# Minibinder swaps against a LysR family transcriptional regulator from *Candidatus* Vesicomyosocius

Target, possibly one domain of the full protein: MINFTLKQLYSFEAVIRLSSFTKASKELNITQPAVYMQIQQLQKNIGSDLVNIKGKSIHPTFIGNKLYQTCLKVINKLEQTKSDIEKTLNLNSRHI

Starting minibinder, the first reference: PSVKEQIREIAEEMIEAAKQGDEEEFEKAYDRAGELYSKVRSEDPELFKREKKGLDLLGYIYFKVTQAAEDPELLKAVIEAAEKKLEKLN

Modelled complex:
């Protein structure tokens, strides 16, 4: 059974894509310590390092890249589903 | 072949596939990277520690190439950077 959260996945995806805990925290509208804690918990749950920090850059480890590619698929599917629901409910075509 | 030689071979295959736009060969090389990673980590923890940077480089190449896939100029730069990192792997 999967034991990590969507919040952890969104945090991880943002950290890797933006190569920055600070930029990720701003995009996600949570604190930098919260983002860091999400990544630490995710690493514990997976049992492997997911990020390499080299200077100011953040790069995925091998396992981190494997998770990142899955994160992209999951996030994209959820966003597609949200869009499909909004279209079915005709929410995006309404103006006041 | 040694683990280091296998890492080089896989990285070179990924880079060449990226240059040719051969997505199928790129993914096959990455699958081989996963098999090597799993085998080394489970069978030889001391060697895994020594070769971890090289194994992580294979994931990094995949990450950078896939990020650049829709931008030919960026892809070219990513490939050149990967080649330089591979030269320094020893």
């Amino acid at each position: 059974m999967i034991n990590f959260t969507l919040k952890q996945l969104y945090s991880f995806e943002a950290v890797i894509r933006l190569s920055s805990f600070t930029k990720a925290s701003k995009e996600l509208n949570i604190t930098q310590p919260a983002v860091y804690m999400q990544i630490q918990q995710l690493q514990k749950n997976i049992g492997s390092d997911l990020v390499n920090i080299k200077g100011k850059s953040i790069h995925p480890t091998f396992i981190g890249n494997k998770l990142y590619q899955t994160c992209l698929k999951v996030i994209n599917k959820l966003e597609q589903t949200k869009s499909d629901i909004e279209k079915t409910l005709n929410l995006n075509s309404r103006h006041i | 072949p040694s683990v280091k030689e296998q890492i080089r071979e896989i990285a070179e295959e990924m880079i060449e596939a990226a240059k040719q736009g051969d997505e199928e060969e790129f993914e096959k090389a990455y699958d081989r990277a996963g098999e090597l990673y799993s085998k080394v980590r489970s069978e030889d923890p001391e060697l895994f520690k020594r070769e971890k940077k090289g194994l992580d480089l294979l994931g990094y190449i995949y990450f950078k190439v896939t990020q650049a896939a829709e931008d030919p100029e960026l892809l070219k730069a990513v490939i050149e950077a990967a080649e330089k990192k591979l030269e320094k792997l020893n």

Every structure and outcome described here is a model's prediction; none was measured in an experiment.

## Helix 3 against H59, P60 and Y68, and helix 2 against F62

The first round made Y60→L/F63→E, two swaps on the binder's helix 3. In the reference, binder Y60 lay against the target's H59, while binder F63 sat among target residues I16, P60 and Y68. The double variant was predicted to bind far worse, and the reference stayed as it was. The model could no longer place the variant on the target with confidence, so no new contacts can be described. A likely reason is that E63 brought a negative charge into a largely nonpolar pocket, though L60 changed at the same time and may share the blame.

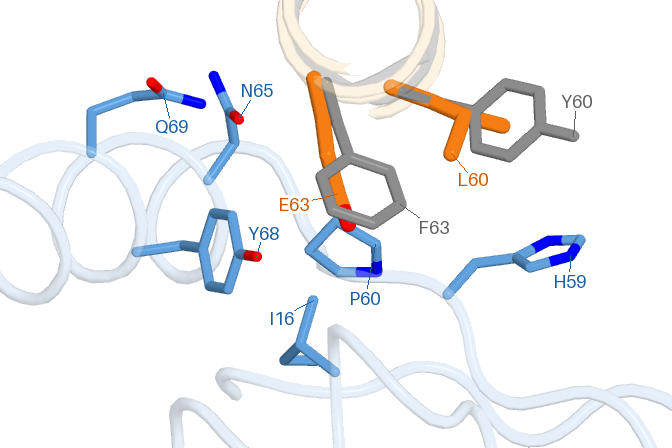
Binder swaps Y60→L and F63→E laid onto the earlier design's pose, with old side chains in gray, new ones in orange, and target residues I16, H59, P60, N65, Y68 and Q69 in blue. The close-ups each come from a single predicted structure, whose polar contacts are dashed; the discussion ignores those that don't recur across predictions.

The next round moved to the binder's helix 2 with Y30→L/G34→L. Y30 rested against the target's F62 and hydrogen-bonded to its N65; G34 only grazed F62. The model predicted far worse binding, so the reference was kept. Confidence in the docked arrangement was lost here too. Leucine cannot replace the tyrosine's hydrogen bond to N65, which probably contributed, but the extra bulk at position 34 was not tested separately.

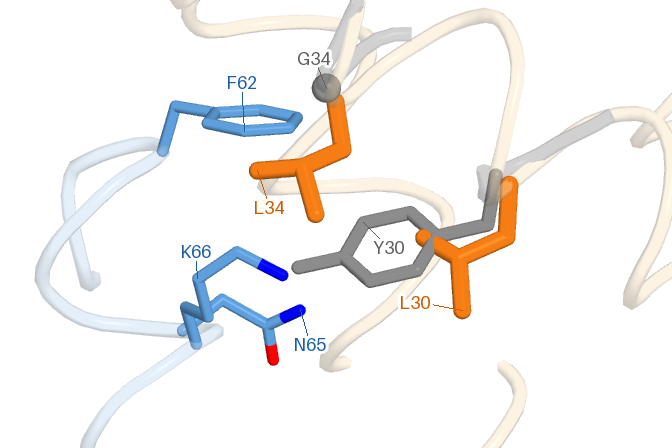
Binder swaps Y30→L and G34→L laid onto the earlier design's pose, near target residues F62, N65 and K66.

Round three paired L55→V with Q67→S, both on helix 3. L55 made slight contact with the target's F62, and Q67 made similarly light contact with its R17 and Y68. This variant was predicted to bind worse, and it was not carried forward. V55 actually settled more firmly against F62, whereas S67 had no lasting contact with the target. The shorter serine may have cost something at that edge, but the pair leaves this unproven.

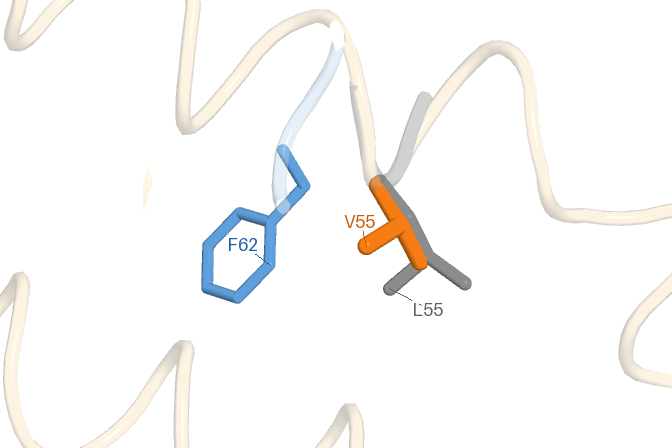
Binder swap L55→V beside target residue F62.

## The T61 to I63 stretch

Round four combined Y37→F, D56→E and Y60→E. Binder Y37 lay against the target's F62 and I63. The side chain of D56 touched T61 and hydrogen-bonded to the backbone of F62, and Y60 again covered H59. The triple variant was predicted to bind far worse, leaving the reference in place. F37 kept both of its neighbors, and E56 kept the backbone hydrogen bond while also touching F62. E60, however, had no steady partner, and binder L58 lost its contact with F62. The clearest suspect is the exchange of an aromatic ring for a charged chain at position 60, although the other two swaps cannot be cleared.

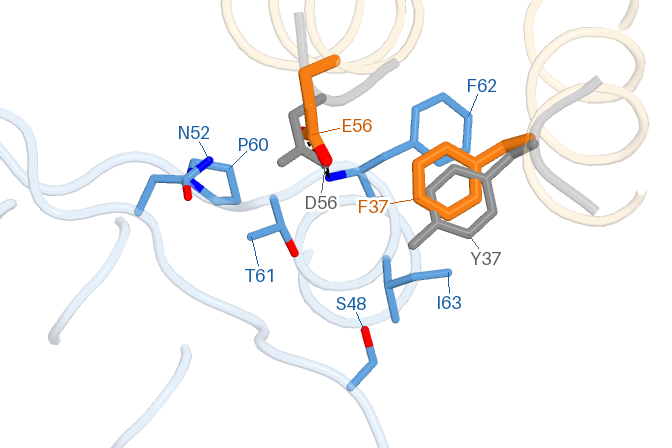
Binder swaps Y37→F and D56→E near target residues S48, N52, P60, T61, F62 and I63.

Another triple followed: Y30→K/Y37→F/L55→F. The old residues all met the target's F62, with Y30 also bonded to N65, Y37 also against I63, and L55 making only light contact. Binding was predicted to be far worse, and the reference did not change. The model gave no trustworthy placement for the variant. K30 put a flexible positive charge where an aromatic ring had faced F62, and that is a plausible cause. The result says little about F55 by itself.

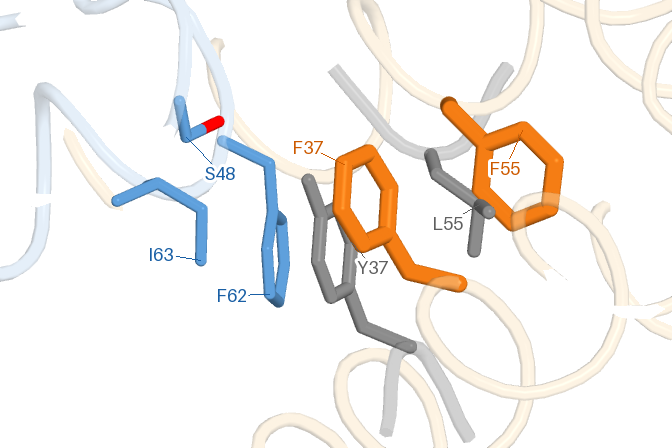
Binder swaps Y37→F and L55→F near target residues S48, F62 and I63.

## The N65 and Q69 side

Round six made S42→K/Y62→H. S42, on helix 2, had no steady contact with the target, while Y62, on helix 3, lay against the target's N65 and Q69. The pair was predicted to bind better, and it became the new reference. H62 now hydrogen-bonded to N65 and still rested on Q69, and the unchanged binder T66 gained a hydrogen bond to Q69. K42 touched nothing on the target. The contacts therefore point to histidine as a good polar match for N65, though the round did not separate the two swaps.

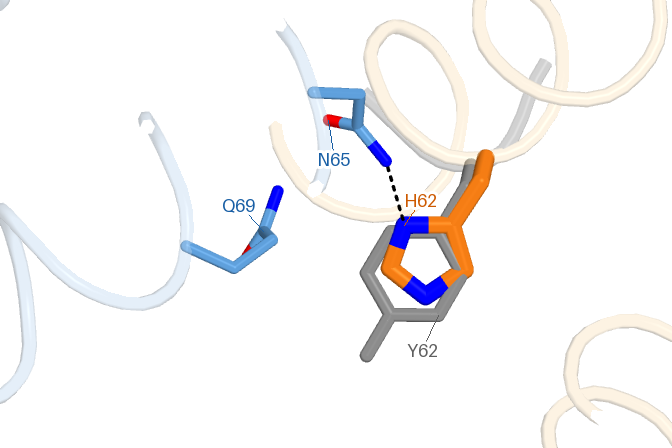
Binder swap Y62→H beside target residues N65 and Q69.

Y60→H/H62→T came next, on that updated reference. Y60 still covered the target's H59, and H62 held N65 and Q69 as just described. Far worse binding was predicted, so H62 and Y60 both stayed. H60 kept contact with H59 and even hydrogen-bonded to it, and binder K52 formed a salt bridge with the target's D49. T62 still touched N65 but lost both the hydrogen bond and Q69. Threonine may simply be too short to serve both residues, but the new contacts elsewhere do not account for so large a drop.

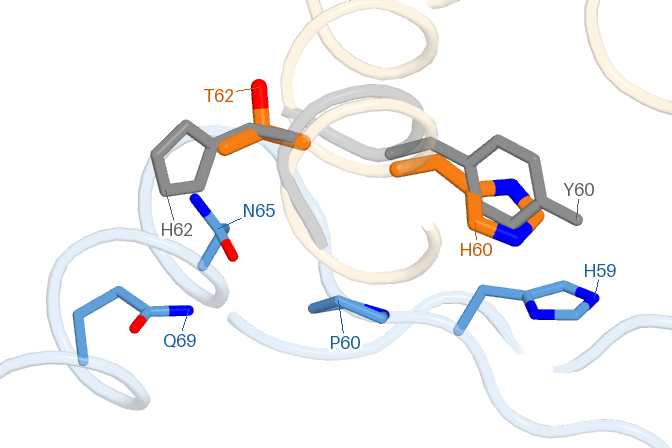
Binder swaps Y60→H and H62→T near target residues H59, P60, N65 and Q69.

Round eight tried Y30→F/R41→Q/F63→L. Y30 paired contact with F62 and a hydrogen bond to N65, R41 lightly touched the target's G47, and F63 filled the space between I16, P60 and Y68. The variant was predicted to bind far worse and was set aside. No dependable arrangement on the target remained. F30 keeps the ring but lacks the hydroxyl needed to hydrogen-bond with N65, and L63 keeps the greasy character but loses the ring. Either loss could matter, and the round cannot rank them.

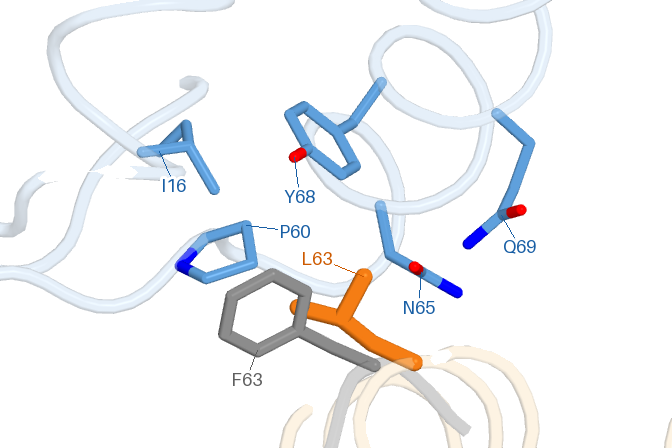
Binder swap F63→L near target residues I16, P60, N65, Y68 and Q69.

## Around F62, from T61 to N65

Y37→W/D56→Y/L58→I made up round nine. Y37 touched F62 and I63, D56 met T61 and held the F62 backbone, and L58 lay on the F62 side chain. The prediction was far worse binding, with no change to the reference. W37 retained both contacts. Y56 touched T61 and F62 but no longer made the backbone hydrogen bond, and I58 only skimmed F62. Loss of that hydrogen bond is a reasonable explanation, with the weaker contact at position 58 a possible second one.

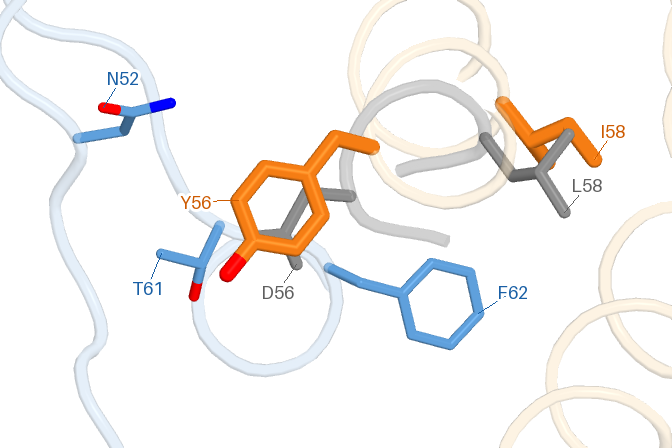
Binder swaps D56→Y and L58→I near target residues N52, T61 and F62.

In round ten, G59→L was joined by T66→Y, both on helix 3. G59 sat close to the target's F62 and N65 with only light contact, and T66 hydrogen-bonded to Q69. The double swap was predicted to bind far worse, and the reference stood. The model lost confidence in how the two proteins met. Both new side chains are much larger than the old ones, so crowding is the likely problem, at one position or both.

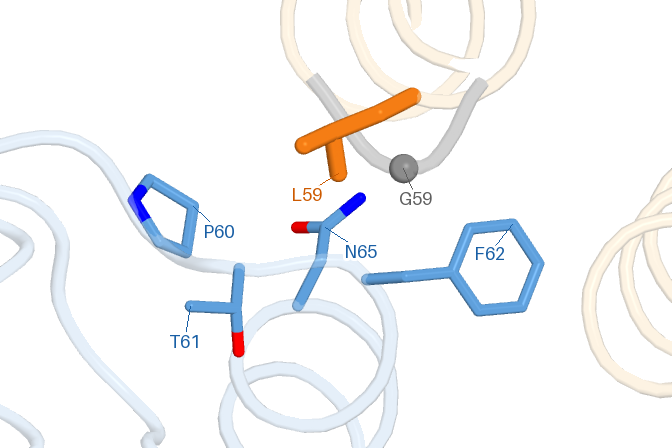
Binder swap G59→L near target residues P60, T61, F62 and N65.

Round eleven returned to both glycines with G34→I/K52→S/G59→A. G34 and G59 each lightly touched F62, G59 also neared N65, and K52 brushed T61. Again the variant was predicted to bind far worse and was not adopted. I34 and A59 both gained fuller contact with F62, but L58 lost its own, and S52 reached nothing on the target. The added bulk may have pushed L58 away from F62; which glycine mattered more is unknown.

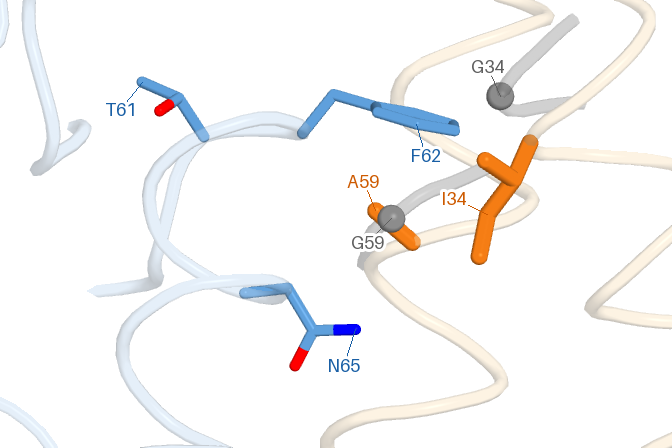
Binder swaps G34→I and G59→A near target residues T61, F62 and N65.

The next triple was A33→F/K52→L/L58→K. A33 and L58 both lay against the target's F62, and K52 had its light contact with T61. Predicted binding was far worse, and the reference was retained. No reliable pose came out of the model. K58 placed a charge where a nonpolar side chain had met F62, and this probably hurt, although F33 was also a large increase in size over alanine.

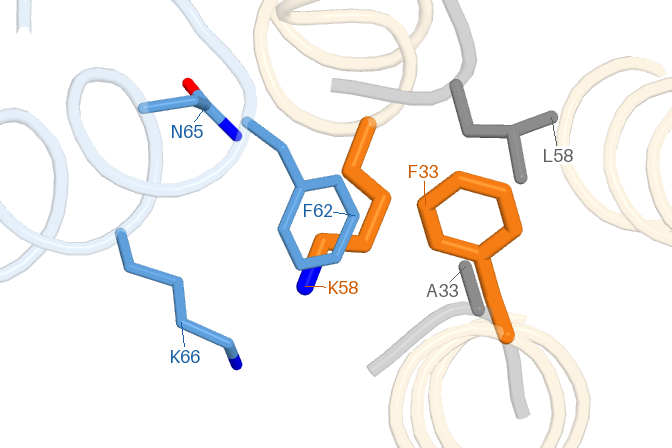
Binder swaps A33→F and L58→K laid onto the earlier design's pose, near target residues F62, N65 and K66.

Round thirteen made G59→I/Y60→N, two neighbors on helix 3. G59 lay near F62 and N65, and Y60 covered H59. The pair was predicted to bind far worse, so both original residues remained. The model did not settle on a credible placement. I59 adds bulk where glycine had fitted closely, and N60 removes the ring facing H59; the two effects cannot be told apart.

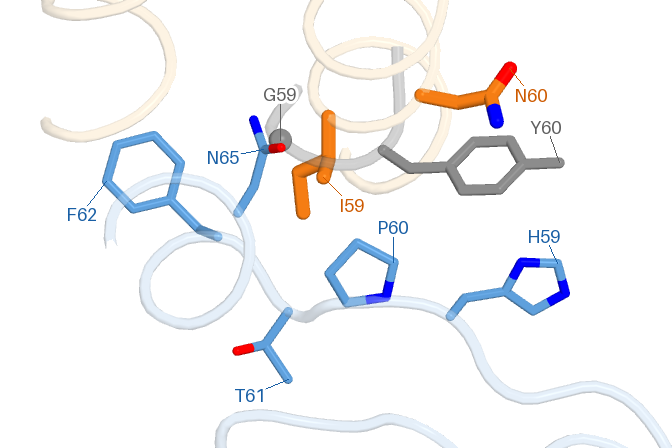
Binder swaps G59→I and Y60→N near target residues H59, P60, T61, F62 and N65.

## Helix 3 against F62 and N52

Round fourteen combined E9→S, F48→N and L55→F. Neither E9 on helix 1 nor F48 on helix 3 had steady contact with the target, while L55 made its slight contact with F62. The variant was predicted to bind better and became the new reference. F55 now lay firmly against F62, and binder K52 gained a hydrogen bond to the target's N52. S9 and N48 still touched nothing. A larger aromatic side chain facing the ring of F62 is the likeliest source of the gain, though the other swaps may have helped indirectly.

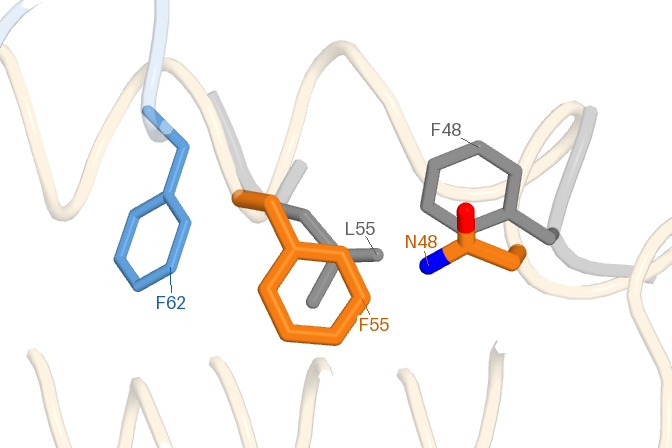
Binder swaps L55→F and F48→N near target residue F62.

From this reference, the following round made Y37→M/K52→H/Y60→Q. Y37 touched F62 and I63, K52 held its new hydrogen bond to N52, and Y60 lay on H59. Far worse binding was predicted, and none of the three was carried forward. M37 and Q60 kept their old neighbors, but H52 had no steady contact with the target. Losing the bond to N52 may have contributed. The contacts alone do not explain the size of the fall.

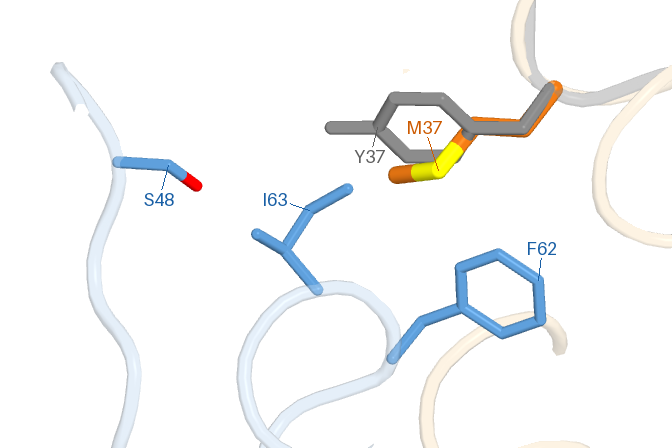
Binder swap Y37→M near target residues S48, F62 and I63.

K42→S/K53→A then removed two lysines, neither of which had steady contact with the target. The variant was predicted to bind about as well as the reference, which was left unchanged. S42 and A53 made no steady contacts either. This fits the idea that side chains away from the interface have little direct influence. It also suggests, without proving it, that K42 was not essential to the earlier gain made alongside H62.

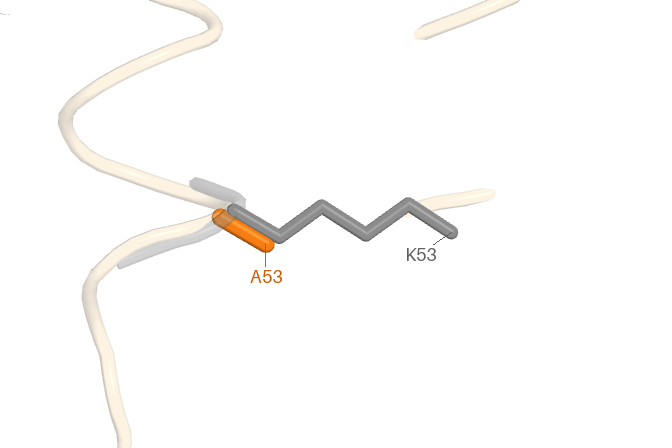
Binder swap K53→A, with no target residue close enough to be drawn.

## Helix 2 and helix 3 on either side of F62

Y30→W/F55→M came next. Y30 combined its contact with F62 and its hydrogen bond to N65, and F55 lay against F62 from helix 3. The pair was predicted to bind worse, and the reference held. W30 spread over F62, N65 and K66 but lost the hydrogen bond, while M55 still met F62. The wider contact seemingly did not make up for the missing bond, though the loss of the ring at position 55 may also have counted.

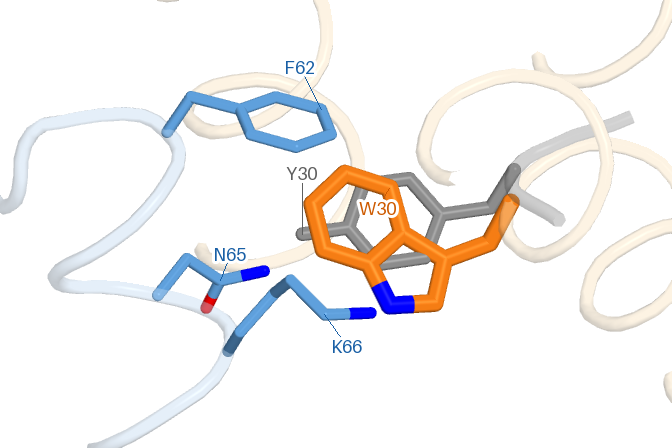
Binder swap Y30→W near target residues F62, N65 and K66.

The last round made A33→R/D56→L. A33 lay against F62; D56 touched T61 and hydrogen-bonded to both N52 and the backbone of F62. This variant was predicted to bind far worse, and the reference was not replaced. The model could not dock it with confidence. L56 cannot form the hydrogen bonds that aspartate made, which is a likely cause, but R33 also put a long, charged chain where a small one had fitted.

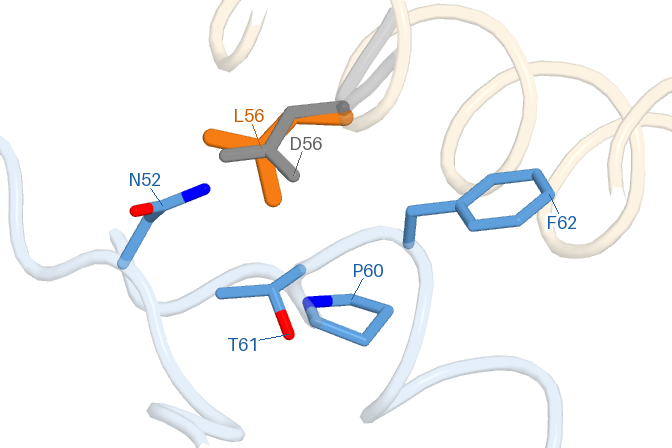
Binder swap D56→L laid onto the earlier design's pose, near target residues N52, P60, T61 and F62.

## The final interface

The best design was the one from the round that introduced S9, N48 and F55, which also carried K42 and H62. It was predicted to bind far better than the starting design, with a confidently modelled interface.

Final minibinder: PSVKEQIRSIAEEMIEAAKQGDEEEFEKAYDRAGELYSKVRKEDPELNKREKKGFDLLGYIHFKVTQAAEDPELLKAVIEAAEKKLEKLN

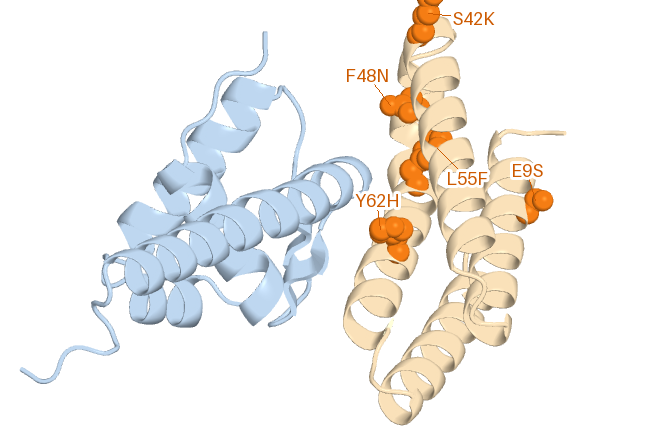
The whole final complex, with the target in pale blue, the binder in pale orange, and the side chains that differ from the start as orange spheres.

## What this target wants from a binder

The predictions favor a binder built around the target's F62. Binder Y30, A33, Y37, F55 and L58 all met it in the final design, and these positions called for nonpolar or aromatic surface. At position 55, phenylalanine came with a predicted gain, although it did not rescue the round that also carried K30 and F37. Position 30 seems to need both a ring and a hydrogen bond to N65: leucine, lysine, phenylalanine and tryptophan all appeared in losing variants. Y37 is also best kept, since phenylalanine, tryptophan and methionine held its contacts yet never came with a gain.

Polar needs are more specific. D56 suits the hydrogen bonds to N52 and the F62 backbone, and even glutamate, which kept the backbone bond, appeared only in a losing round. H62 matches N65 and Q69, and K52 can reach N52. Y60 should stay over H59, and F63 should stay among I16, P60 and Y68. Every replacement tried at those two positions came with far worse predicted binding.

The predictions advise against charge on the nonpolar surfaces around F62 and P60, and against added bulk at A33, G34 and G59. These warnings remain tentative because every round changed more than one residue. Keeping an old contact was also no guarantee of keeping predicted affinity.